# Tuning a helical minibinder against a Metanogen output domain-containing protein

The starting design is an 81-residue minibinder that rests its second and third helices against a bacterial Metanogen output domain-containing protein.

Target sequence: MSQPTVPLDYANSLMYELEKAFWDERGKGARFRMTKVGNQYFEEKVRPLLASAEVLDILEKIKGVLKSEKIVAEVSYSQEERLLKVSVQGCLHRPVEERMLAKGVEPFTCVPANLIVLAIEEKLDIPVELAEIKVDESGCHLLLVLFEKRPSLD

Starting design: MTLEEFEKEFRRLIREGKYDEAGVLLIKELPYILKQIKNKKTKDDVLNQVPKIIEYIREIGYGNTEKLEKLFDKLIEILKQ

Folding the sequences together gives this model.
């Protein structure tokens, strides 16, 4: 018995319509309320593989998952102090980003970025925010800010 | 943008009640703002204050604006120290 499958265009069309509907409801604030998209996938596919609390080790594991699951073709990354730069090539959801841009909506959520945020926040117990999603011919370029531990409530 | 340009636009958005837009401006400009801050204490204070703002925006949405405005005002105070 073969496993059931779904056409990629169908899945991307649904994802686009859900993101657009949420944007139409929330506008620019949508970016703050989509950060947990991918949490179930993180728990099942990413969390069991995380052993290190080093940011670049975490990124290497997430890169491995994304490539082995054929969600992306390549991931590259670098860190400068509190800034984490990540470039993604060949993301299977690229058509969603393109459709959003065609409607004049800047991308505001990205499952690969959300997995990175979830992993770093869990292993290092620090806040992380996605500052930028830039889409061009070379790929999808993410800029994340790594914050400090929360200050004392006093 | 420069710290002066950021503060002016940030205050304008807050004054106009555009709190989500102020939060978006803050996060998008934060990498550039951090590079302009040379005082370590000020940089640390910014890194502690911004997450409070974003979590409040994320959790309440369009709720009690008085608390959010106080959090915004504190950030502006930190940037001037």
């Amino acid at each position: 018995m073969s496993q059931p499958t779904v056409p990629l265009d169908y899945a991307n069309s649904l994802m686009y319509e859900l993101e657009k509907a949420f944007w139409d409801e929330r506008g620019k604030g949508a970016r703050f309320r989509m950060t947990k998209v991918g949490n179930q996938y993180f728990e099942e596919k990413v969390r069991p593989l995380l052993a290190s609390a080093e940011v670049l080790d975490i990124l290497e594991k997430i890169k491995g998952v994304l490539k082995s699951e054929k969600i992306v073709a390549e991931v590259s990354y670098s860190q400068e102090e509190r800034l984490l730069k990540v470039s993604v090539q060949g993301c299977l959801h690229r058509p969603v980003e393109e459709r959003m841009l065609a409607k004049g909506v800047e991308p505001f959520t990205c499952v690969p970025a959300n997995l990175i945020v979830l992993a770093i926040e869990e292993k290092l117990d620090i806040p992380v925010e996605l500052a930028e999603i830039k889409v061009d011919e070379s790929g999808c370029h993410l800029l994340l800010v790594l914050f400090e531990k929360r200050p004392s409530l006093d | 943008m420069t710290l002066e340009e950021f503060e002016k636009e940030f205050r304008r958005l807050i004054r106009e009640g555009k709190y989500d837009e102020a939060g978006v401006l803050l996060i998008k400009e934060l990498p550039y703002i951090l590079k302009q801050i040379k005082n370590k204490k000020t940089k640390d204070d910014v890194l502690n204050q911004v997450p409070k703002i974003i979590e409040y925006i994320r959790e309440i949405g369009y709720g009690n604006t008085e608390k959010l405005e106080k959090l915004f005002d504190k950030l502006i105070e930190i940037l001037k120290q």

Binder V24, I54, I57 and R58 gather around target F32, on a helix, while binder I27, L30 and P31 lie against the target's strands. Binder L47, V50 and P51 meet target F147, in a loop. Salt bridges join binder D20, K28 and R58 to target R33, E106 and E129, respectively.

All structures and binding outcomes here are in silico predictions, not measurements. Each mutant is compared with the template, the best design up to that point.

## 1. P31I + K43N

This mutant is predicted to be strongly deleterious. Binder P31, in helix 2, nestles among target L83, A131, L143 and V145. Isoleucine keeps A131 and L143 and reaches E132, but leaves L83 and V145. In helix 3, N43 gives up the lysine's faint contact with target E81, and the bridge from binder K28 to target E106 also disappears. A poorer fit in the hydrophobic patch is plausible, though neither mutation is tested alone.

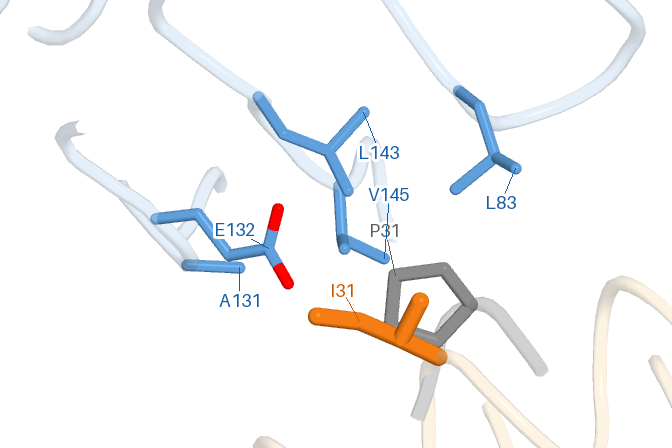
P31I near target L83, A131, L143 and V145, with the old side chain gray, the new one orange and target residues blue. Here and below, any dashes link polar atoms that lie close in one sampled model; only those that persist from model to model count as bonds in the text.

## 2. N48Q + I54M

The pair is predicted to be neutral. Binder N48 only grazes the target loop around E148, and glutamine finds no lasting partner. M54 stays against target E129 but loses the isoleucine's contact with F32. Binder E55 picks up target P151 as D20 loses its bridge to target R33, so gains and losses may offset each other.

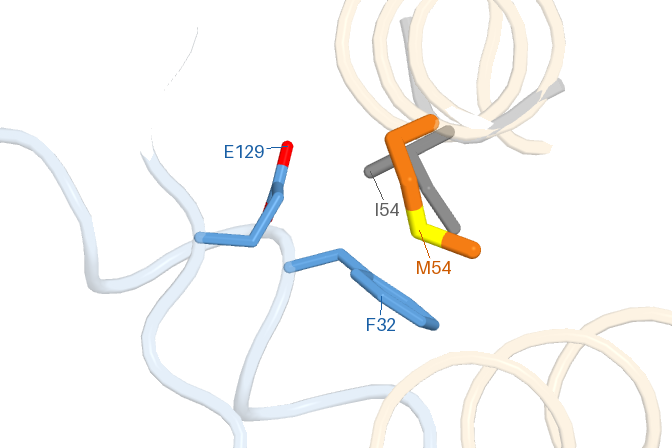
I54M beside target F32 and E129.

## 3. D20E + P31L

Together these mutations are expected to reduce affinity. The longer binder E20 keeps the aspartate's contacts with target G29 and R33, adding a salt bridge to R26 and contact with F32. L31 retains target L83, L143 and V145 but loses A131, and neighboring binder L30 comes off target V145. Both replacements of P31 cover its patch incompletely, suggesting that the compact ring fits best, although each comes with another mutation.

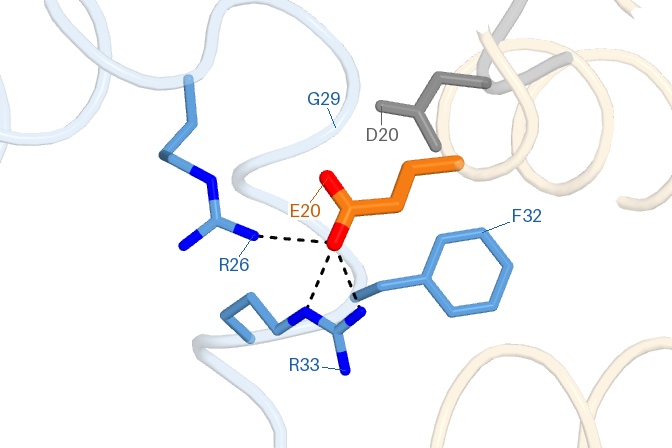
D20E with target R26, G29, F32 and R33.

## 4. I54H

The mutant underperforms in silico. Histidine keeps the isoleucine's contacts with target F32 and E129 and adds a hydrogen bond to E129. Elsewhere, binder D20 loses its bridge to target R33, and binder I27 replaces V24 against target R31. The new bond may not repay the cost of placing a polar ring where an aliphatic side chain meets F32.

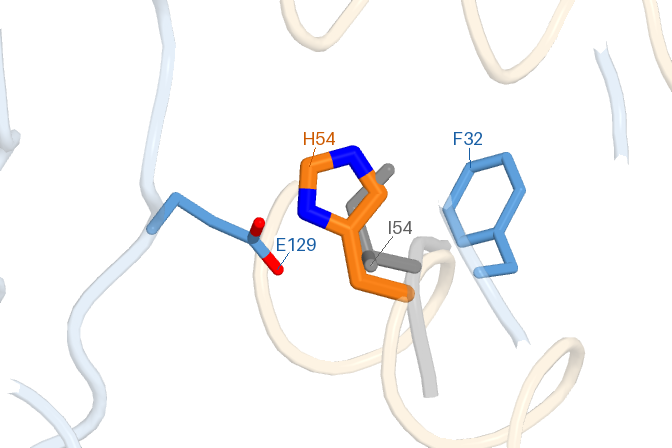
I54H next to target F32 and E129.

## 5. E55R + R58M

Weaker binding is predicted for this helix 3 pair. Binder R55 reaches target P151 and L153, where glutamate has no stable contact. M58 still lies against target F32 and touches T35, but cannot reproduce the arginine's salt bridge to E129 or its hydrogen bond to the F32 backbone. Binder D20 and I57 also lose their polar links to target R33. The missing arginine interactions are a likely, but unisolated, cause.

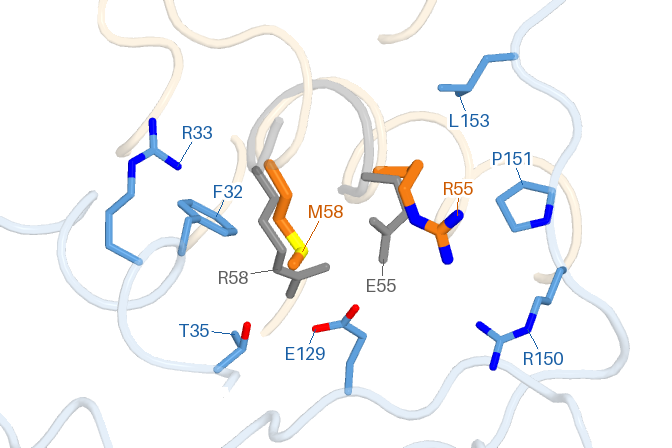
R58M and E55R amid target F32, R33, T35, E129, P151 and L153.

## 6. L30Y + P51I

The combination is predicted to be deleterious. Binder Y30 meets target V145 and F147, just as leucine does. I51 keeps the proline's contacts with target P127 and F147 and adds P151. These contacts do not explain the decline, though two larger side chains may crowd F147.

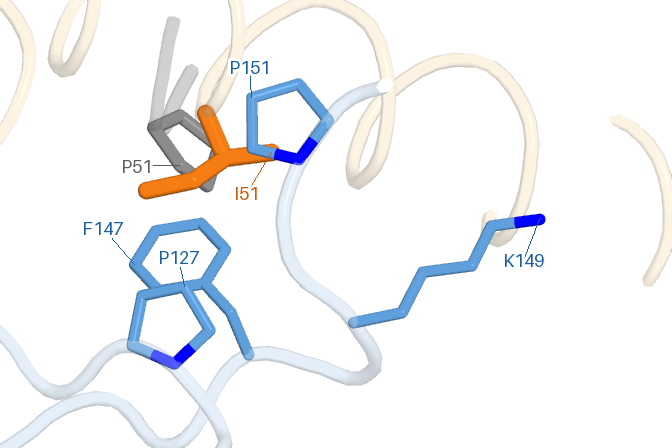
P51I with target P127, F147, K149 and P151.

## 7. V24D + I57Y

Little change in affinity is expected. Binder V24 makes nonpolar contacts with target K28, R31 and F32, whereas aspartate leaves F32 and forms salt bridges with both basic residues. Y57 preserves the isoleucine's contact with target F32 and its backbone hydrogen bond to R33. Charge pairing at the edge of the aromatic patch may compensate for the lost hydrophobic contact.

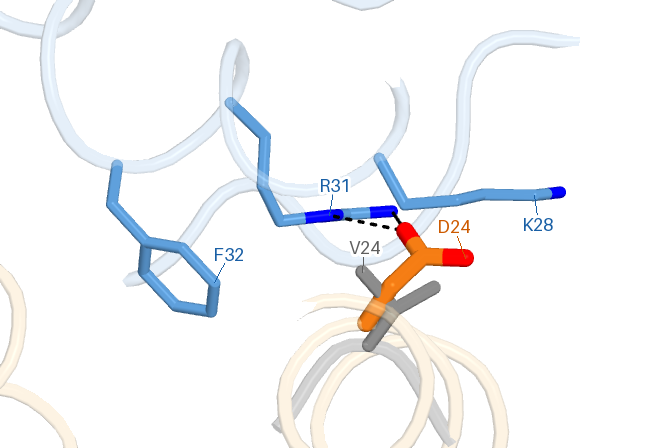
V24D facing target K28, R31 and F32.

## 8. V24I + G61V

This mutant is predicted to bind much more weakly. Binder I24 retains target R31 and F32 but loses K28. G61, a binder loop residue that only brushes target R26 and R33, becomes a valine pressed against R33. The hydrogen bonds from binder I57 to target R33 and from binder R58 to the target F32 backbone both vanish. Valine may obstruct this region or restrict a loop that needs glycine's flexibility, but V24I could also contribute.

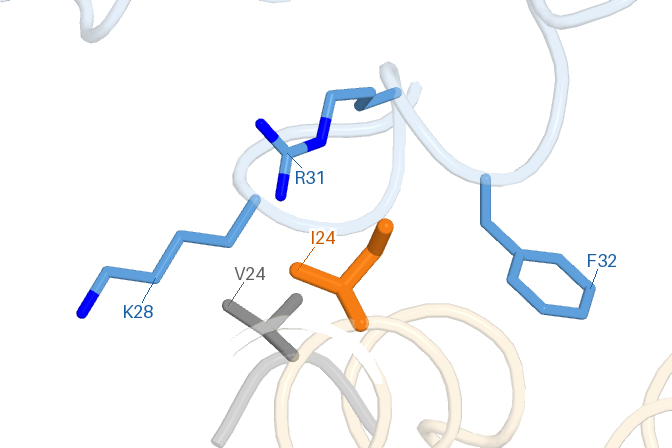
V24I alongside target K28, R31 and F32.

## 9. G23H + K52L

In silico, the mutant performs about as well as the template. Binder G23 is scarcely in reach of target F32, while histidine lies against it and hydrogen-bonds to E129. Adjacent binder V24, however, loses target K28, R31 and F32, so one set of contacts seems to replace another. L52 touches target P151 as lysine does.

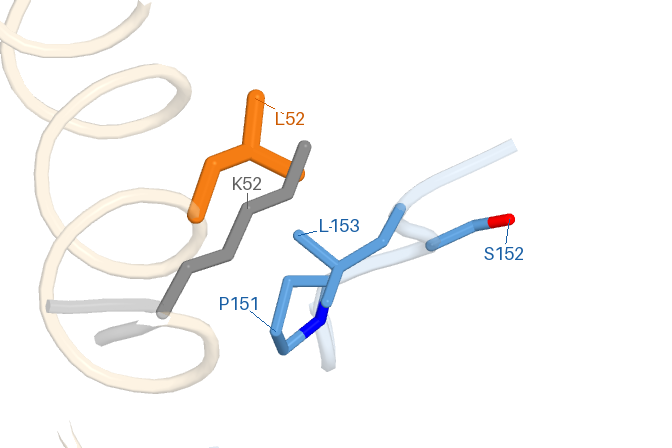
K52L near target P151, S152 and L153.

## 10. D20Q

The mutation is predicted to be neutral. Glutamine stays against target G29 and trades the aspartate's salt bridge with R33 for a hydrogen bond to the backbone of target R26. A negative charge therefore appears dispensable at this binder position, at least when another polar contact replaces it.

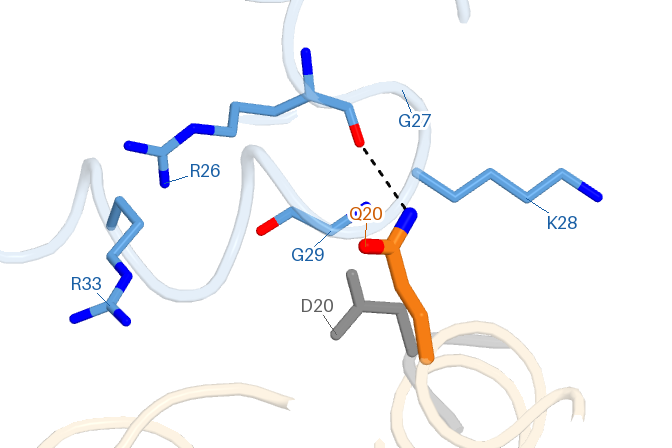
D20Q with target R26, G27, K28, G29 and R33.

## 11. D44S

D44S is expected to enhance affinity. Binder D44, in helix 3, holds a negative charge close to target E148, whereas the small, uncharged serine hydrogen-bonds to that glutamate. Binder N48 now also bonds to E148 and touches target K149, and binder E55 meets target P151. Relieving the repulsion probably lets the helix settle against this target loop. The mutant becomes the template.

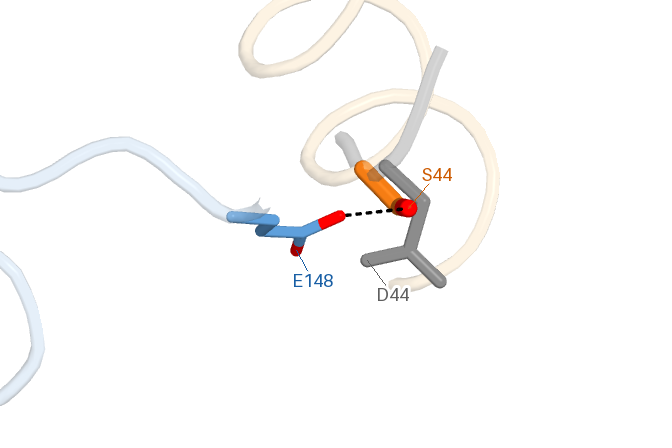
D44S opposite target E148.

## 12. P51A + Y56F

This pair outperforms the D44S template in silico. Binder A51 keeps the proline's contacts with target F147 and P151 and loses P127. Position 56 only skims target L153, whether as tyrosine or phenylalanine. The contacts offer no clear explanation. Alanine may stabilize helix 3 while staying small, which would also fit the decline with the bulkier P51I in mutant 6, but Y56F cannot be ruled out. Both mutations join the template.

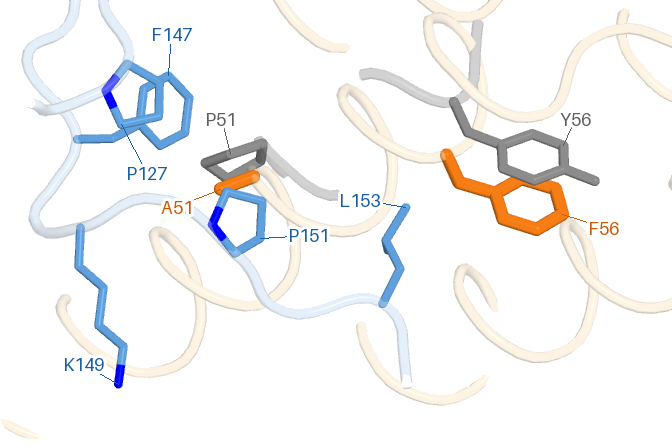
P51A and Y56F with target P127, F147, K149, P151 and L153.

## 13. L30I

Predicted binding is essentially unchanged. Isoleucine keeps the leucine's contact with target V145 but loses F147, while binder I60 gains target L153. The loss may be tolerable because helix 3 of the binder also covers F147.

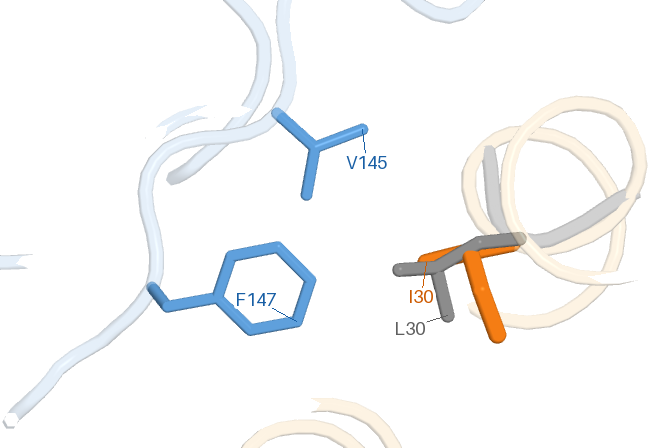
L30I beside target V145 and F147.

## 14. L47E + E55Q

The mutant underperforms the template in silico. Binder L47 lies across target R82, F147 and E148. Glutamate forms a salt bridge with R82 but abandons F147 and brings a like charge near E148, which loses its hydrogen bond from binder N48. Q55 touches target P151 and L153 just as E55 does. L47E is thus the likelier cause, apparently restoring the kind of repulsion that D44S removes.

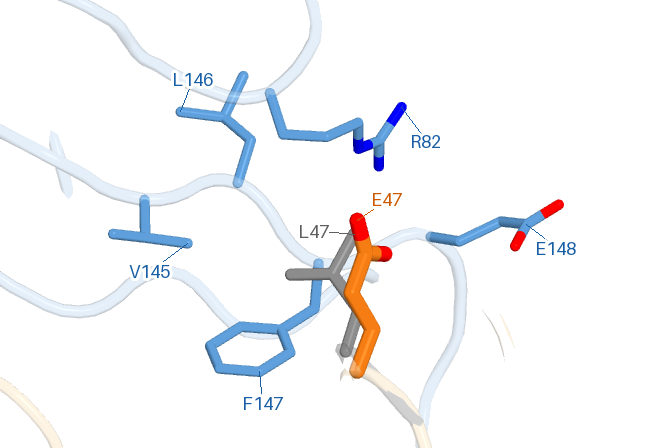
L47E among target R82, V145, L146, F147 and E148.

## 15. K52R

The swap is predicted to be neutral. Arginine rests against target P151 as lysine does, and nothing else changes. Leucine makes the same contact in mutant 9, suggesting that this binder position mainly offers the proline some aliphatic surface.

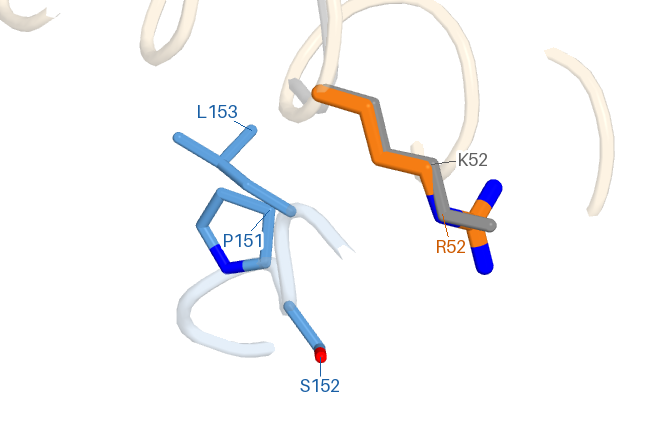
K52R by target P151, S152 and L153.

## 16. K43R

No appreciable shift in affinity is predicted. In the current template, binder K43 forms a salt bridge with target E81, which arginine hardly reaches. Binder Y32 meanwhile gains a hydrogen bond to target E132. The bridge may contribute little, or the new bond may make up for it.

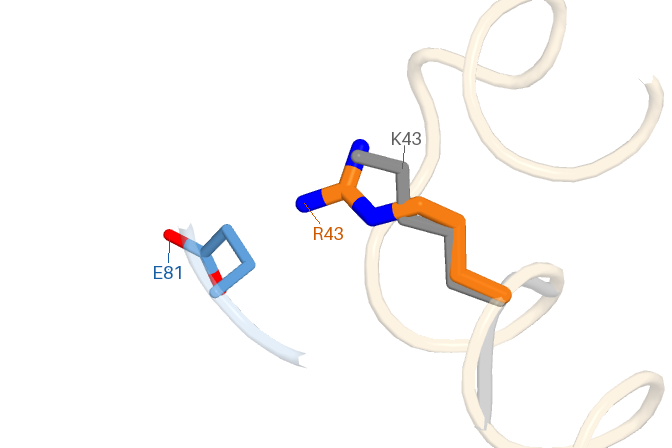
K43R near target E81.

## The best design

The best design carries D44S + P51A + Y56F. It is predicted to bind much more tightly than the starting design, and its interface is modelled with confidence.

Final design: MTLEEFEKEFRRLIREGKYDEAGVLLIKELPYILKQIKNKKTKSDVLNQVAKIIEFIREIGYGNTEKLEKLFDKLIEILKQ

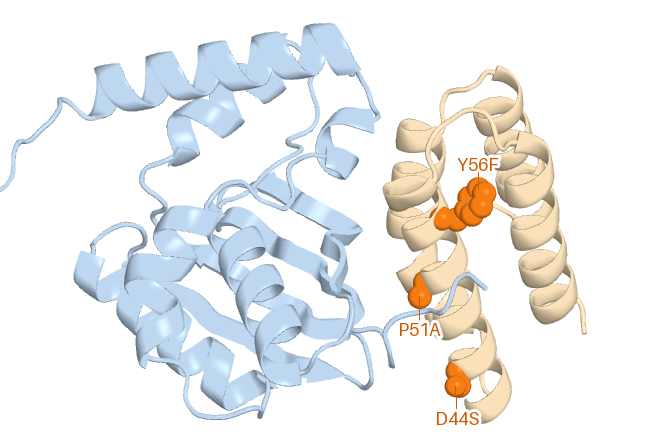
The whole final complex, with the target pale blue, the binder pale orange and side chains that differ from the start as orange spheres.

## What this target wants from a binder

The predictions favor nonpolar cover over target F32, F147 and the strand patch of L83, A131, L143 and V145. In the binder, this means aliphatic residues at 27, 30, 47, 50 and 54, and a compact proline at 31. Arginine at 58 ties the target's F32 backbone to E129, and glycine is the safer choice at 61.

The clearest preference is for a small, uncharged hydrogen-bond donor at binder position 44, facing target E148. Alanine at 51 with phenylalanine at 56 is also favored, as a pair. Binder positions 20 and 52 tolerate some variety, and 43 accepts either lysine or arginine.

The predictions disfavor acidic side chains near target E148 and histidine at binder position 54. On the evidence of paired mutations, they also argue against added bulk at 31, 51 or 61. A new salt bridge or hydrogen bond is not enough reason to give up a well-fitting hydrophobic side chain.